# Sequence Changes in a Nanobody Against a Helix-Turn-Helix Transcriptional Regulator

The target is a helix-turn-helix transcriptional regulator from Pseudomonadota, and the binder is a nanobody.

Target sequence: MKAIQLKMARAAVGLGVRELAELAGVTANTITRIENGADAKQSTLDALQAVLERDVIFLSDGETTSGGPGVRLRDKFGQGTE

Starting binder sequence: QVQLVESGGGLVQPGGSLRLSCAASGSGFFARIMGWYRQAPGEQRESVASMDSIGNTKYADSVKGRFTISRDNAKNTVALQMNSLKPEDTAVYYCHADILTRRGSGNYWGQGTQVTVSS

Computed backbone of the complex, before any changes:
Amino acid sequence: MKAIQLKMARAAVGLGVRELAELAGVTANTITRIENGADAKQSTLDALQAVLERDVIFLSDGETTSGGPGVRLRDKFGQGTE
Amino acid sequence: QVQLVESGGGLVQPGGSLRLSCAASGSGFFARIMGWYRQAPGEQRESVASMDSIGNTKYADSVKGRFTISRDNAKNTVALQMNSLKPEDTAVYYCHADILTRRGSGNYWGQGTQVTVSS
């Protein structure tokens, strides 16, 4: 996950900054700073990705179509509870 | 720990209505999906209705147009409005949630509430 994708993924999952911070074991201020363009440690980005990737697929630059990085929603309802 | 508590079951006549409610309580969790399953005697538990955190829904074909799921993310509650009830809807109804915590994700179930539609 690239830092620019963080806000995209958080919105796609429906997580607030405080909720994501608690789930990832980081501070809410850390998330806010990253979303505003601050540098982030790869370990911090990895922790945030681990929470978010259950519900999203992170797309690289030019993946599937031309353009920058993005996110795609996973099918949440297909998880084997039948 | 996260606990789910259902309410609102009971006995109704065919064509009647009931509203089920469920609340998820605890701390440090995110309910990715909340919904309702049901199980009649001798049958497997089946999905009735589910809603994700951004409002997408899925309904069993047998309840479409009669049941409506709603969710309050701030209170971590889910409700099932059941209209035009039929004897075939008689079952134990279970609240279900797919809950994400810092330790990972898992499926959580309520205790069940009986819905009986008298013939």
């Amino acid at each position: 996950m690239k830092a620019i994708q963080l806000k995209m993924a958080r919105a796609a999952v429906g997580l607030g900054v405080r909720e994501l911070a608690e789930l990832a074991g980081v501070t809410a201020n850390t998330i806010t700073r990253i979303e505003n363009g601050a540098d982030a440690k790869q370990s911090t980005l990895d922790a945030l990705q681990a929470v978010l990737e259950r519900d999203v697929i992170f797309l690289s630059d030019g993946e599937t179509t031309s353009g920058g990085p993005g996110v795609r929603l996973r099918d949440k309802f297909g998880q084997g509870t039948e | 720990q996260v606990q789910l508590v259902e309410s609102g079951g009971g006995l109704v006549q065919p064509g009647g209505s009931l509203r089920l409610s469920c609340a998820a309580s605890g701390s440090g969790f995110f309910a990715r999906i909340m919904g309702w399953y049901r199980q009649a005697p001798g049958e497997q538990r089946e999905s009735v209705a589910s809603m994700d955190s951004i409002g997408n829904t899925k309904y069993a074909d047998s309840v479409k147009g009669r049941f409506t799921i709603s969710r309050d993310n701030a209170k971590n509650t889910v409700a099932l409005q059941m209209n035009s009830l039929k004897p075939e809807d008689t079952a134990v109804y279970y609240c279900h949630a797919d809950i994400l915590t810092r330790r990972g994700s898992g499926n959580y179930w309520g205790q069940g509430t009986q819905v009986t539609v008298s013939s």

Every structure and every binding outcome below was computed, not measured in an experiment. Residues are numbered sequentially along each chain shown.

## 1. R32T + Y59F

In the binder's CDR1, R32 formed a salt bridge with target D55. Y59, in CDR2, had no steady target contact. The variant replaced them with threonine and phenylalanine.

Owing to R32T + Y59F, the complex was predicted to stay about as strong as before, and the starting design remained the current lead. T32 still packed against D55, while F59 made no steady contact. Binder D52 lost its salt bridge with target K76, but the side chain of Y37 gained an H-bond to the backbone of G80. These offsetting shifts may explain the similar result.

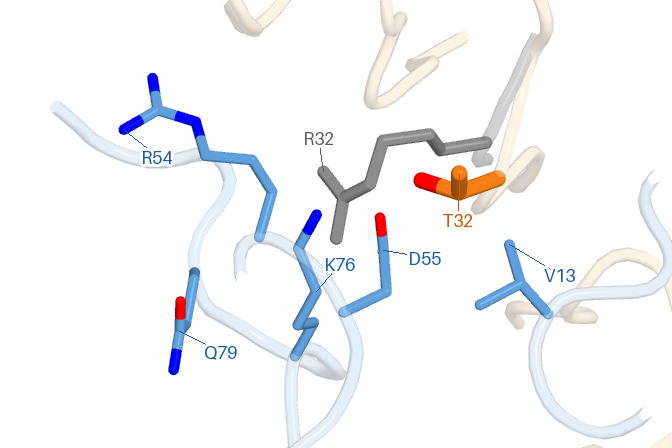
Close-up of R32T, with the old side chain gray, the new one orange and target residues V13, R54, D55, K76 and Q79 blue. In every panel, a dashed line is a polar contact in that particular model; the text goes by what most predictions agree on, which may be fewer bonds.

## 2. I33L + D52F

Both changes were made to the starting design. I33, in CDR1, packed against target K76 and F77. D52, in CDR2, packed against the same two residues and formed a salt bridge with K76.

The I33L + D52F variant looked like a far worse binder than the current lead in the prediction, and it was set aside. Neither new side chain could be placed reliably, so the contacts do not explain the loss or divide it between the two changes.

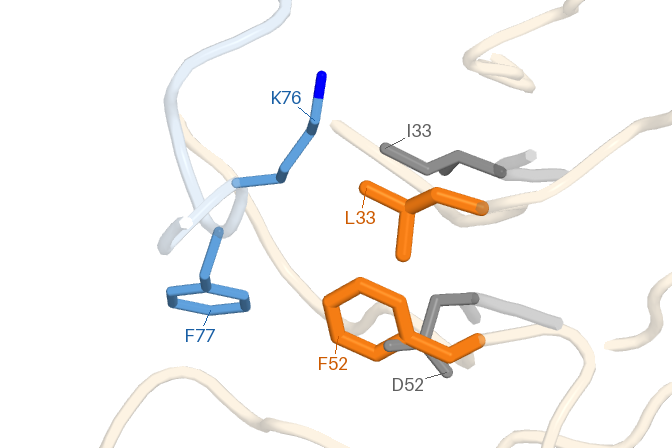
Close-up of D52F and I33L with target residues K76 and F77.

## 3. Y59F + G106K + N107D

Y59F returned, now joined by two changes in CDR3. None of the three original residues had a steady target contact in the starting design.

The predicted annotation for Y59F + G106K + N107D was strongly affinity-reducing, and the lead was unchanged. The model gave no trustworthy position for the new side chains. With no contacts to compare, the cause stayed open.

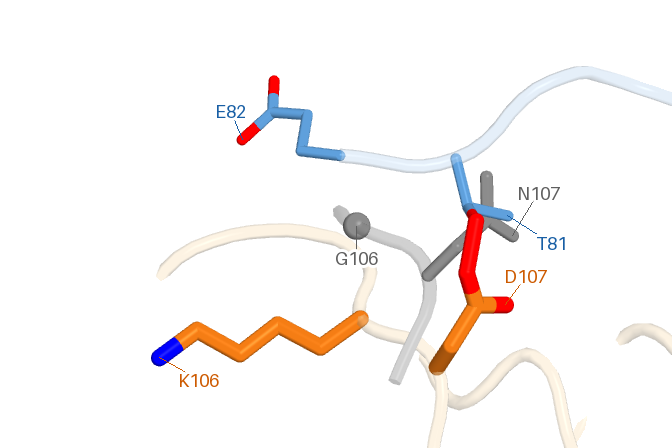
Close-up of N107D and G106K with target residues T81 and E82.

## 4. S53K + S105L

In the starting design, the side chain of S53 in CDR2 made an H-bond to the backbone of target V13. S105, in CDR3, made an H-bond to target R54. The variant put lysine and leucine in their places.

After S53K + S105L, the predicted affinity for the target was far lower, so neither change was carried forward. The new contacts could not be resolved. Both changes replaced a small polar side chain with a much larger one, so crowding is a plausible reason.

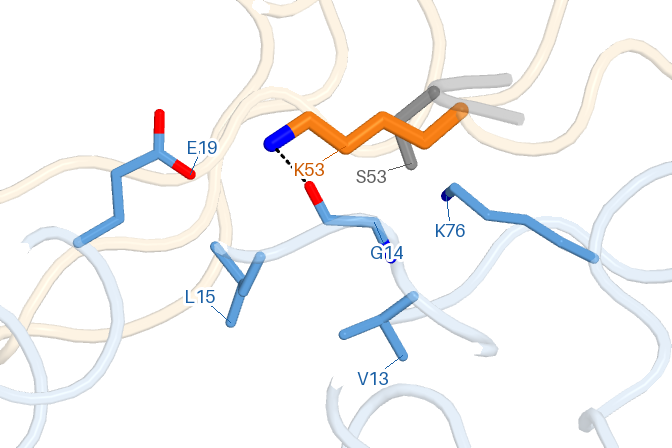
Close-up of S53K with target residues V13, G14, L15, E19 and K76.

## 5. G106K + N107D

This variant made the two CDR3 changes without Y59F. The original G106 and N107 had no steady target contact.

Owing to G106K + N107D, the complex was predicted to weaken greatly, and the starting design stayed in the lead. Y59F was therefore not needed for a large loss in this background. The binding arrangement was again uncertain, and the contacts did not show why the pair failed.

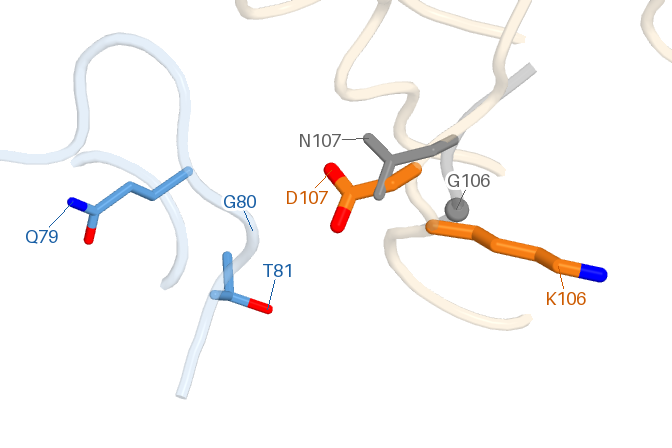
Close-up of N107D and G106K with target residues Q79, G80 and T81.

## 6. F30H + R32N + T101S

F30, in CDR1, packed against target V13, G14, L15 and L23. Nearby R32 held its salt bridge with D55, and T101 in CDR3 made only slight contact with L23. All three were changed together.

The F30H + R32N + T101S variant looked like a far worse binder than the current lead by prediction, and it was not kept. Its interface could not be modelled with confidence. Replacing F30 with the more polar histidine probably cost hydrophobic packing, but the three effects were not separated.

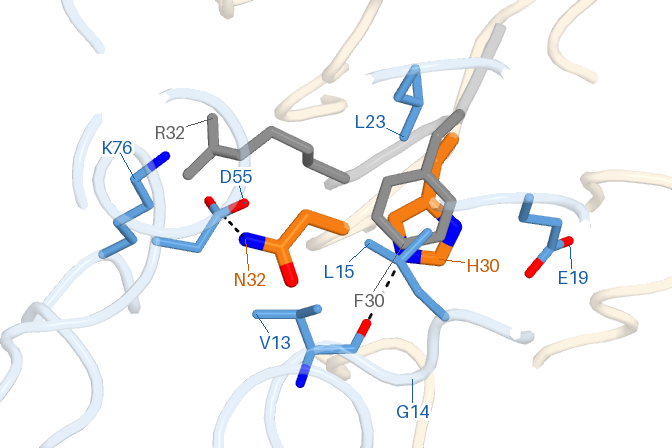
Close-up of F30H and R32N with target residues V13, G14, L15, E19, L23, D55 and K76.

## 7. R32T + D52F + S105G

This variant changed three contacting residues of the starting design: R32, bridged to D55; D52, bridged to K76 and packed against K76 and F77; and S105, H-bonded to R54.

The predicted annotation for R32T + D52F + S105G was affinity-enhancing, and the variant became the current lead. The pose shifted. T32 packed against and H-bonded to D55, F52 had no steady contact, and G105 only grazed R54. Elsewhere, binder K58 gained a salt bridge with target D75, an attraction between opposite charges that may have helped. No single change can be credited.

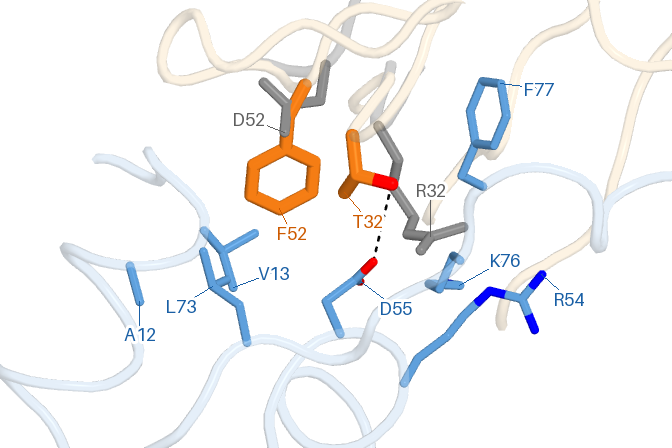
Close-up of R32T and D52F with target residues A12, V13, R54, D55, L73, K76 and F77.

## 8. F30K + T32A

Two CDR1 residues of the new lead were changed. F30 packed against target L15 and E19, while T32 packed against and H-bonded to D55.

After F30K + T32A, the predicted affinity for the target was lower, and the lead stayed as it was. K30 had only marginal contact with G14 and E19, and A32 had no steady contact. Some packing appeared elsewhere, but L100 lost its contact with L23. Losing the aromatic ring at position 30 probably hurt, although T32A may have contributed.

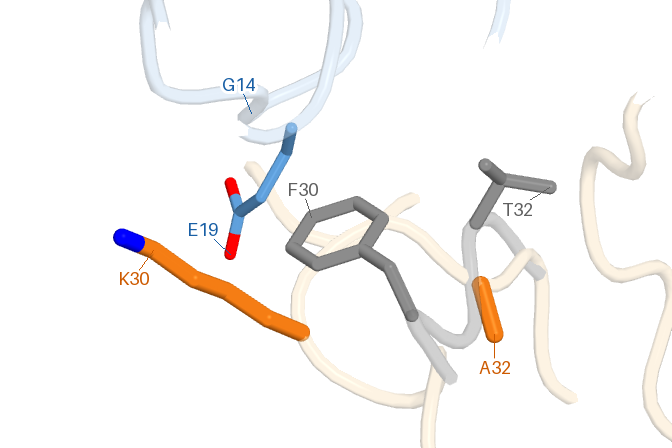
Close-up of F30K and T32A with target residues G14 and E19, the old binder laid onto the new pose.

## 9. N56F + K58V

Both changes were in CDR2. N56 made slight contact with target L73. K58 packed against F77 and formed a salt bridge with D75.

Owing to N56F + K58V, the complex was predicted to weaken greatly, and the lead was retained. F56 made no steady contact. V58 kept the packing against F77 but not the salt bridge, and binder I54 began packing against A12. Loss of the positive charge opposite D75 is the likeliest reason, though N56F was not tested separately.

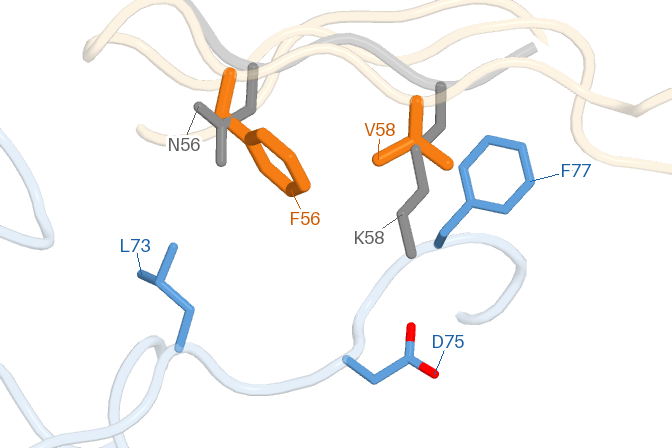
Close-up of K58V and N56F with target residues L73, D75 and F77.

## 10. S50K + G105V

S50, in CDR2, packed against target F77. G105, in CDR3, lay close to R54 with little contact.

The S50K + G105V variant looked like a far worse binder than the current lead in the prediction, and it was discarded. No reliable contacts were available for K50 or V105. Both changes added bulk at small positions, so crowding may have contributed.

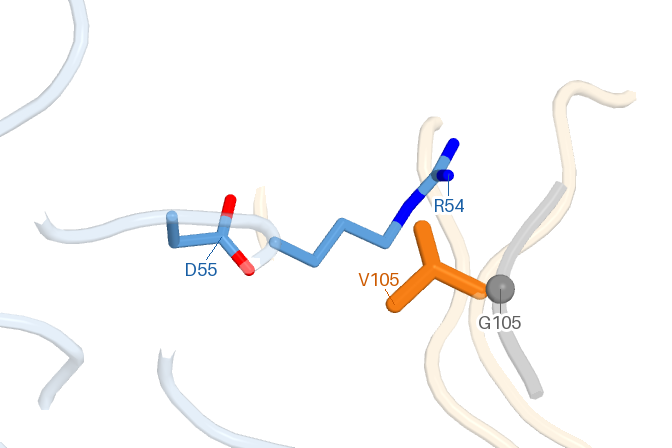
Close-up of G105V with target residues R54 and D55, the variant laid onto the earlier design's pose.

## 11. G28S + K58E + D98A

G28, in CDR1, touched target L23 only lightly. K58 packed against F77 and bridged to D75. D98, in CDR3, formed salt bridges with R54 and K76, although it also sat near the like-charged D55.

The predicted annotation for G28S + K58E + D98A was strongly affinity-reducing, and the lead did not change. The new side chains had no dependable placement. K58E reversed a charge facing D75 and D98A removed one facing R54 and K76, so poorer charge pairing is a reasonable inference for the combination.

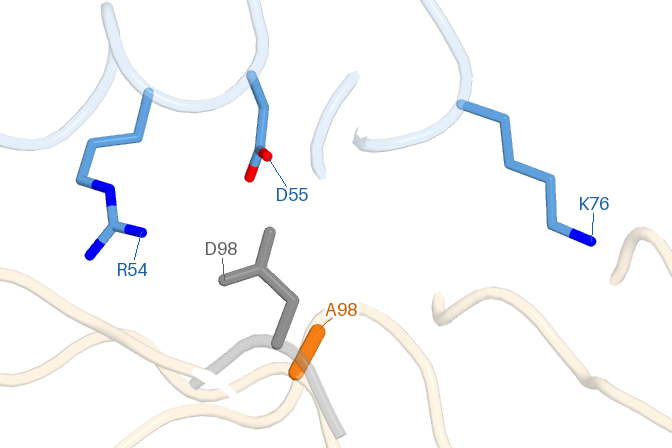
Close-up of D98A with target residues R54, D55 and K76.

## 12. Y59M + I99L + L100G

Y59 made slight contact with target F77, and I99 did the same with R54. L100, in CDR3, packed against L23 and R54.

After Y59M + I99L + L100G, the predicted affinity for the target was far lower, and none of the changes was kept. The model could not settle the new contacts. L100G removed a hydrophobic side chain from a packed position, which probably contributed, but the variant did not isolate it.

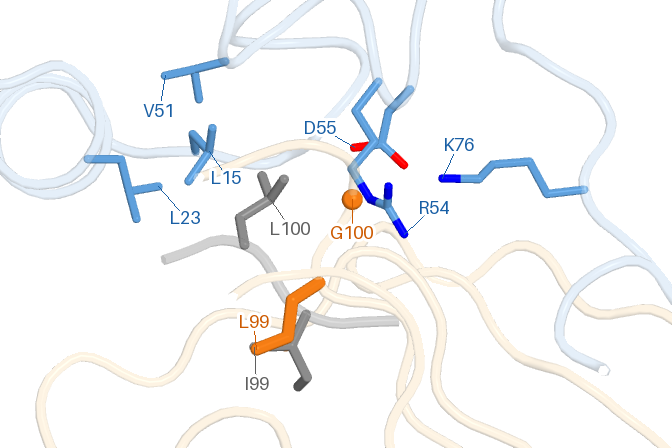
Close-up of L100G and I99L with target residues L15, L23, V51, R54, D55 and K76, the variant laid onto the earlier design's pose.

## 13. I33T + Y59F

I33 packed against target K76, while Y59 only brushed F77. The variant introduced threonine and phenylalanine into the current lead.

Owing to I33T + Y59F, the complex was predicted to strengthen, and both changes were carried forward. T33 had no steady contact, and F59 still touched F77 lightly. The side chain of S47 gained an H-bond to the backbone of G78, F52 packed against D55, and I54 packed against A12; W109 lost packing against T81. The gain may reflect these contacts away from the changed residues.

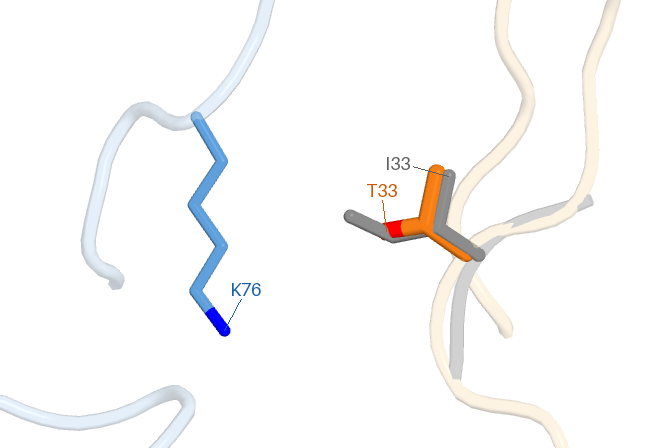
Close-up of I33T with target residue K76.

## 14. G106K + N107D

The CDR3 pair was tried again, now on the lead containing T32, T33, F52, F59 and G105. G106 and N107 each made slight contact with target R54.

The G106K + N107D variant looked like a better binder than the current lead by prediction, and it took over as the lead. K106 still made little contact. D107 packed against G80, and its side chain H-bonded to both T81 and the T81 backbone. This new polar contact is a likely contributor. The contacts do not establish which earlier change made the pair acceptable.

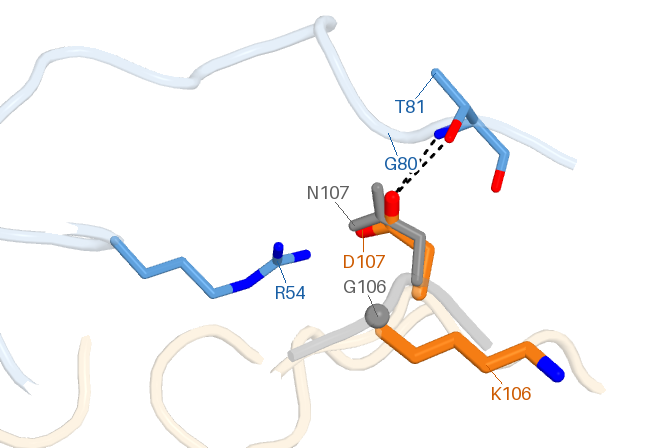
Close-up of N107D and G106K with target residues R54, G80 and T81.

## 15. F52D + L100M

F52 now packed against target V13, D55 and L73. L100 packed against L23 and R54.

The predicted annotation for F52D + L100M was affinity-reducing, and the lead was kept. D52 had no steady contact, whereas M100 kept its packing and added V51. The G105 backbone lost its H-bond to R54. Replacing an aromatic ring with a negative charge near D55 probably explains part of the loss, but L100M was not ruled out.

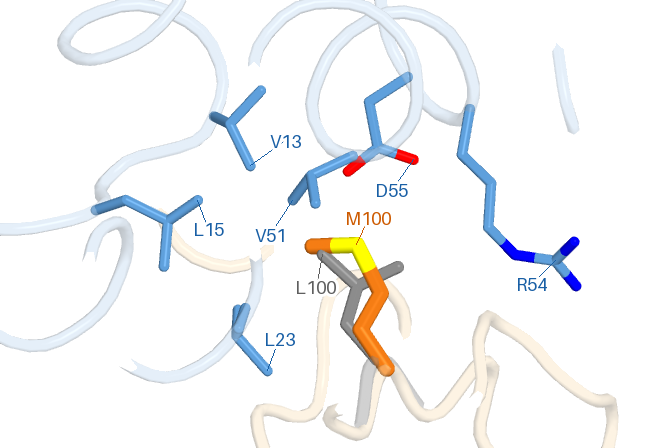
Close-up of L100M with target residues V13, L15, L23, V51, R54 and D55.

## 16. K58L + G105D

K58 packed against target F77 and bridged to D75. The backbone of G105 made an H-bond to R54.

After K58L + G105D, the predicted affinity for the target was far lower, and the changes were rejected. No trustworthy contacts were resolved for either residue. K58L removed the positive charge facing D75, a likely contributor, while the effect of G105D remained unseparated.

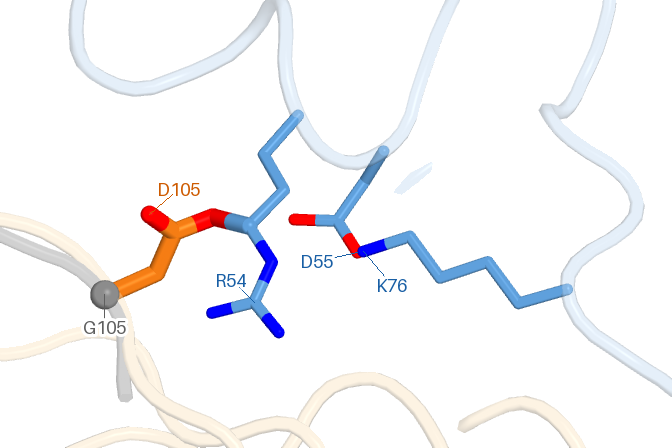
Close-up of G105D with target residues R54, D55 and K76.

## The overall best design

The best design was the lead from trial 14, carrying R32T, I33T, D52F, Y59F, S105G, G106K and N107D. It was predicted to bind far better than the starting design.

Final binder sequence: QVQLVESGGGLVQPGGSLRLSCAASGSGFFATTMGWYRQAPGEQRESVASMFSIGNTKFADSVKGRFTISRDNAKNTVALQMNSLKPEDTAVYYCHADILTRRGGKDYWGQGTQVTVSS

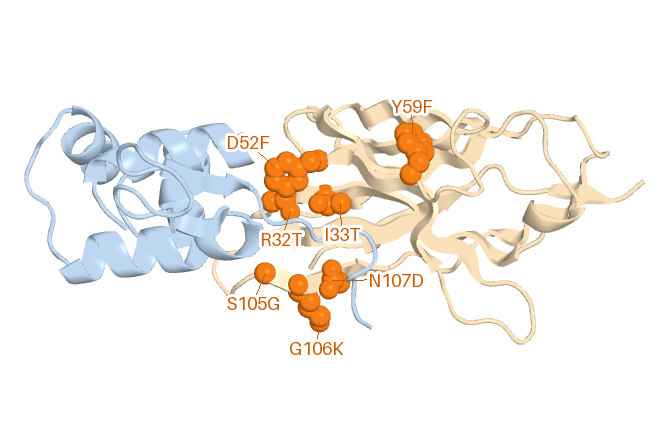
The whole final complex, with the target pale blue, the binder pale orange and the side chains that differ from the start shown as orange spheres.

## What this target wants from a binder

The predictions favor hydrophobic side chains at binder positions 30 and 100. F30 packs against target L15 and E19, and L100 against L23 and R54. Histidine or lysine at 30 and glycine or methionine at 100 appeared only in weaker combinations. Position 52 depends on context: phenylalanine belonged to one failed and one successful combination, but in the final design it packs against V13, D55 and L73.

Charge matters most clearly at K58, which faces D75. Valine, glutamate and leucine there all accompanied large predicted losses, always with other changes. D98 faces R54 and K76, so a negative charge is the sensible choice, though its one replacement was not isolated. T32 suits the area near D55, where the arginine's full charge was not essential.

Small residues are the safer choice at 50, 53 and 105, since the larger replacements tried all fell in failed combinations. D107 can reach T81, but G106K + N107D helped only in the later background. The predictions therefore favor keeping the packing and charge pairs, avoiding bulk at the small positions, and retesting context-dependent changes when the surrounding interface shifts.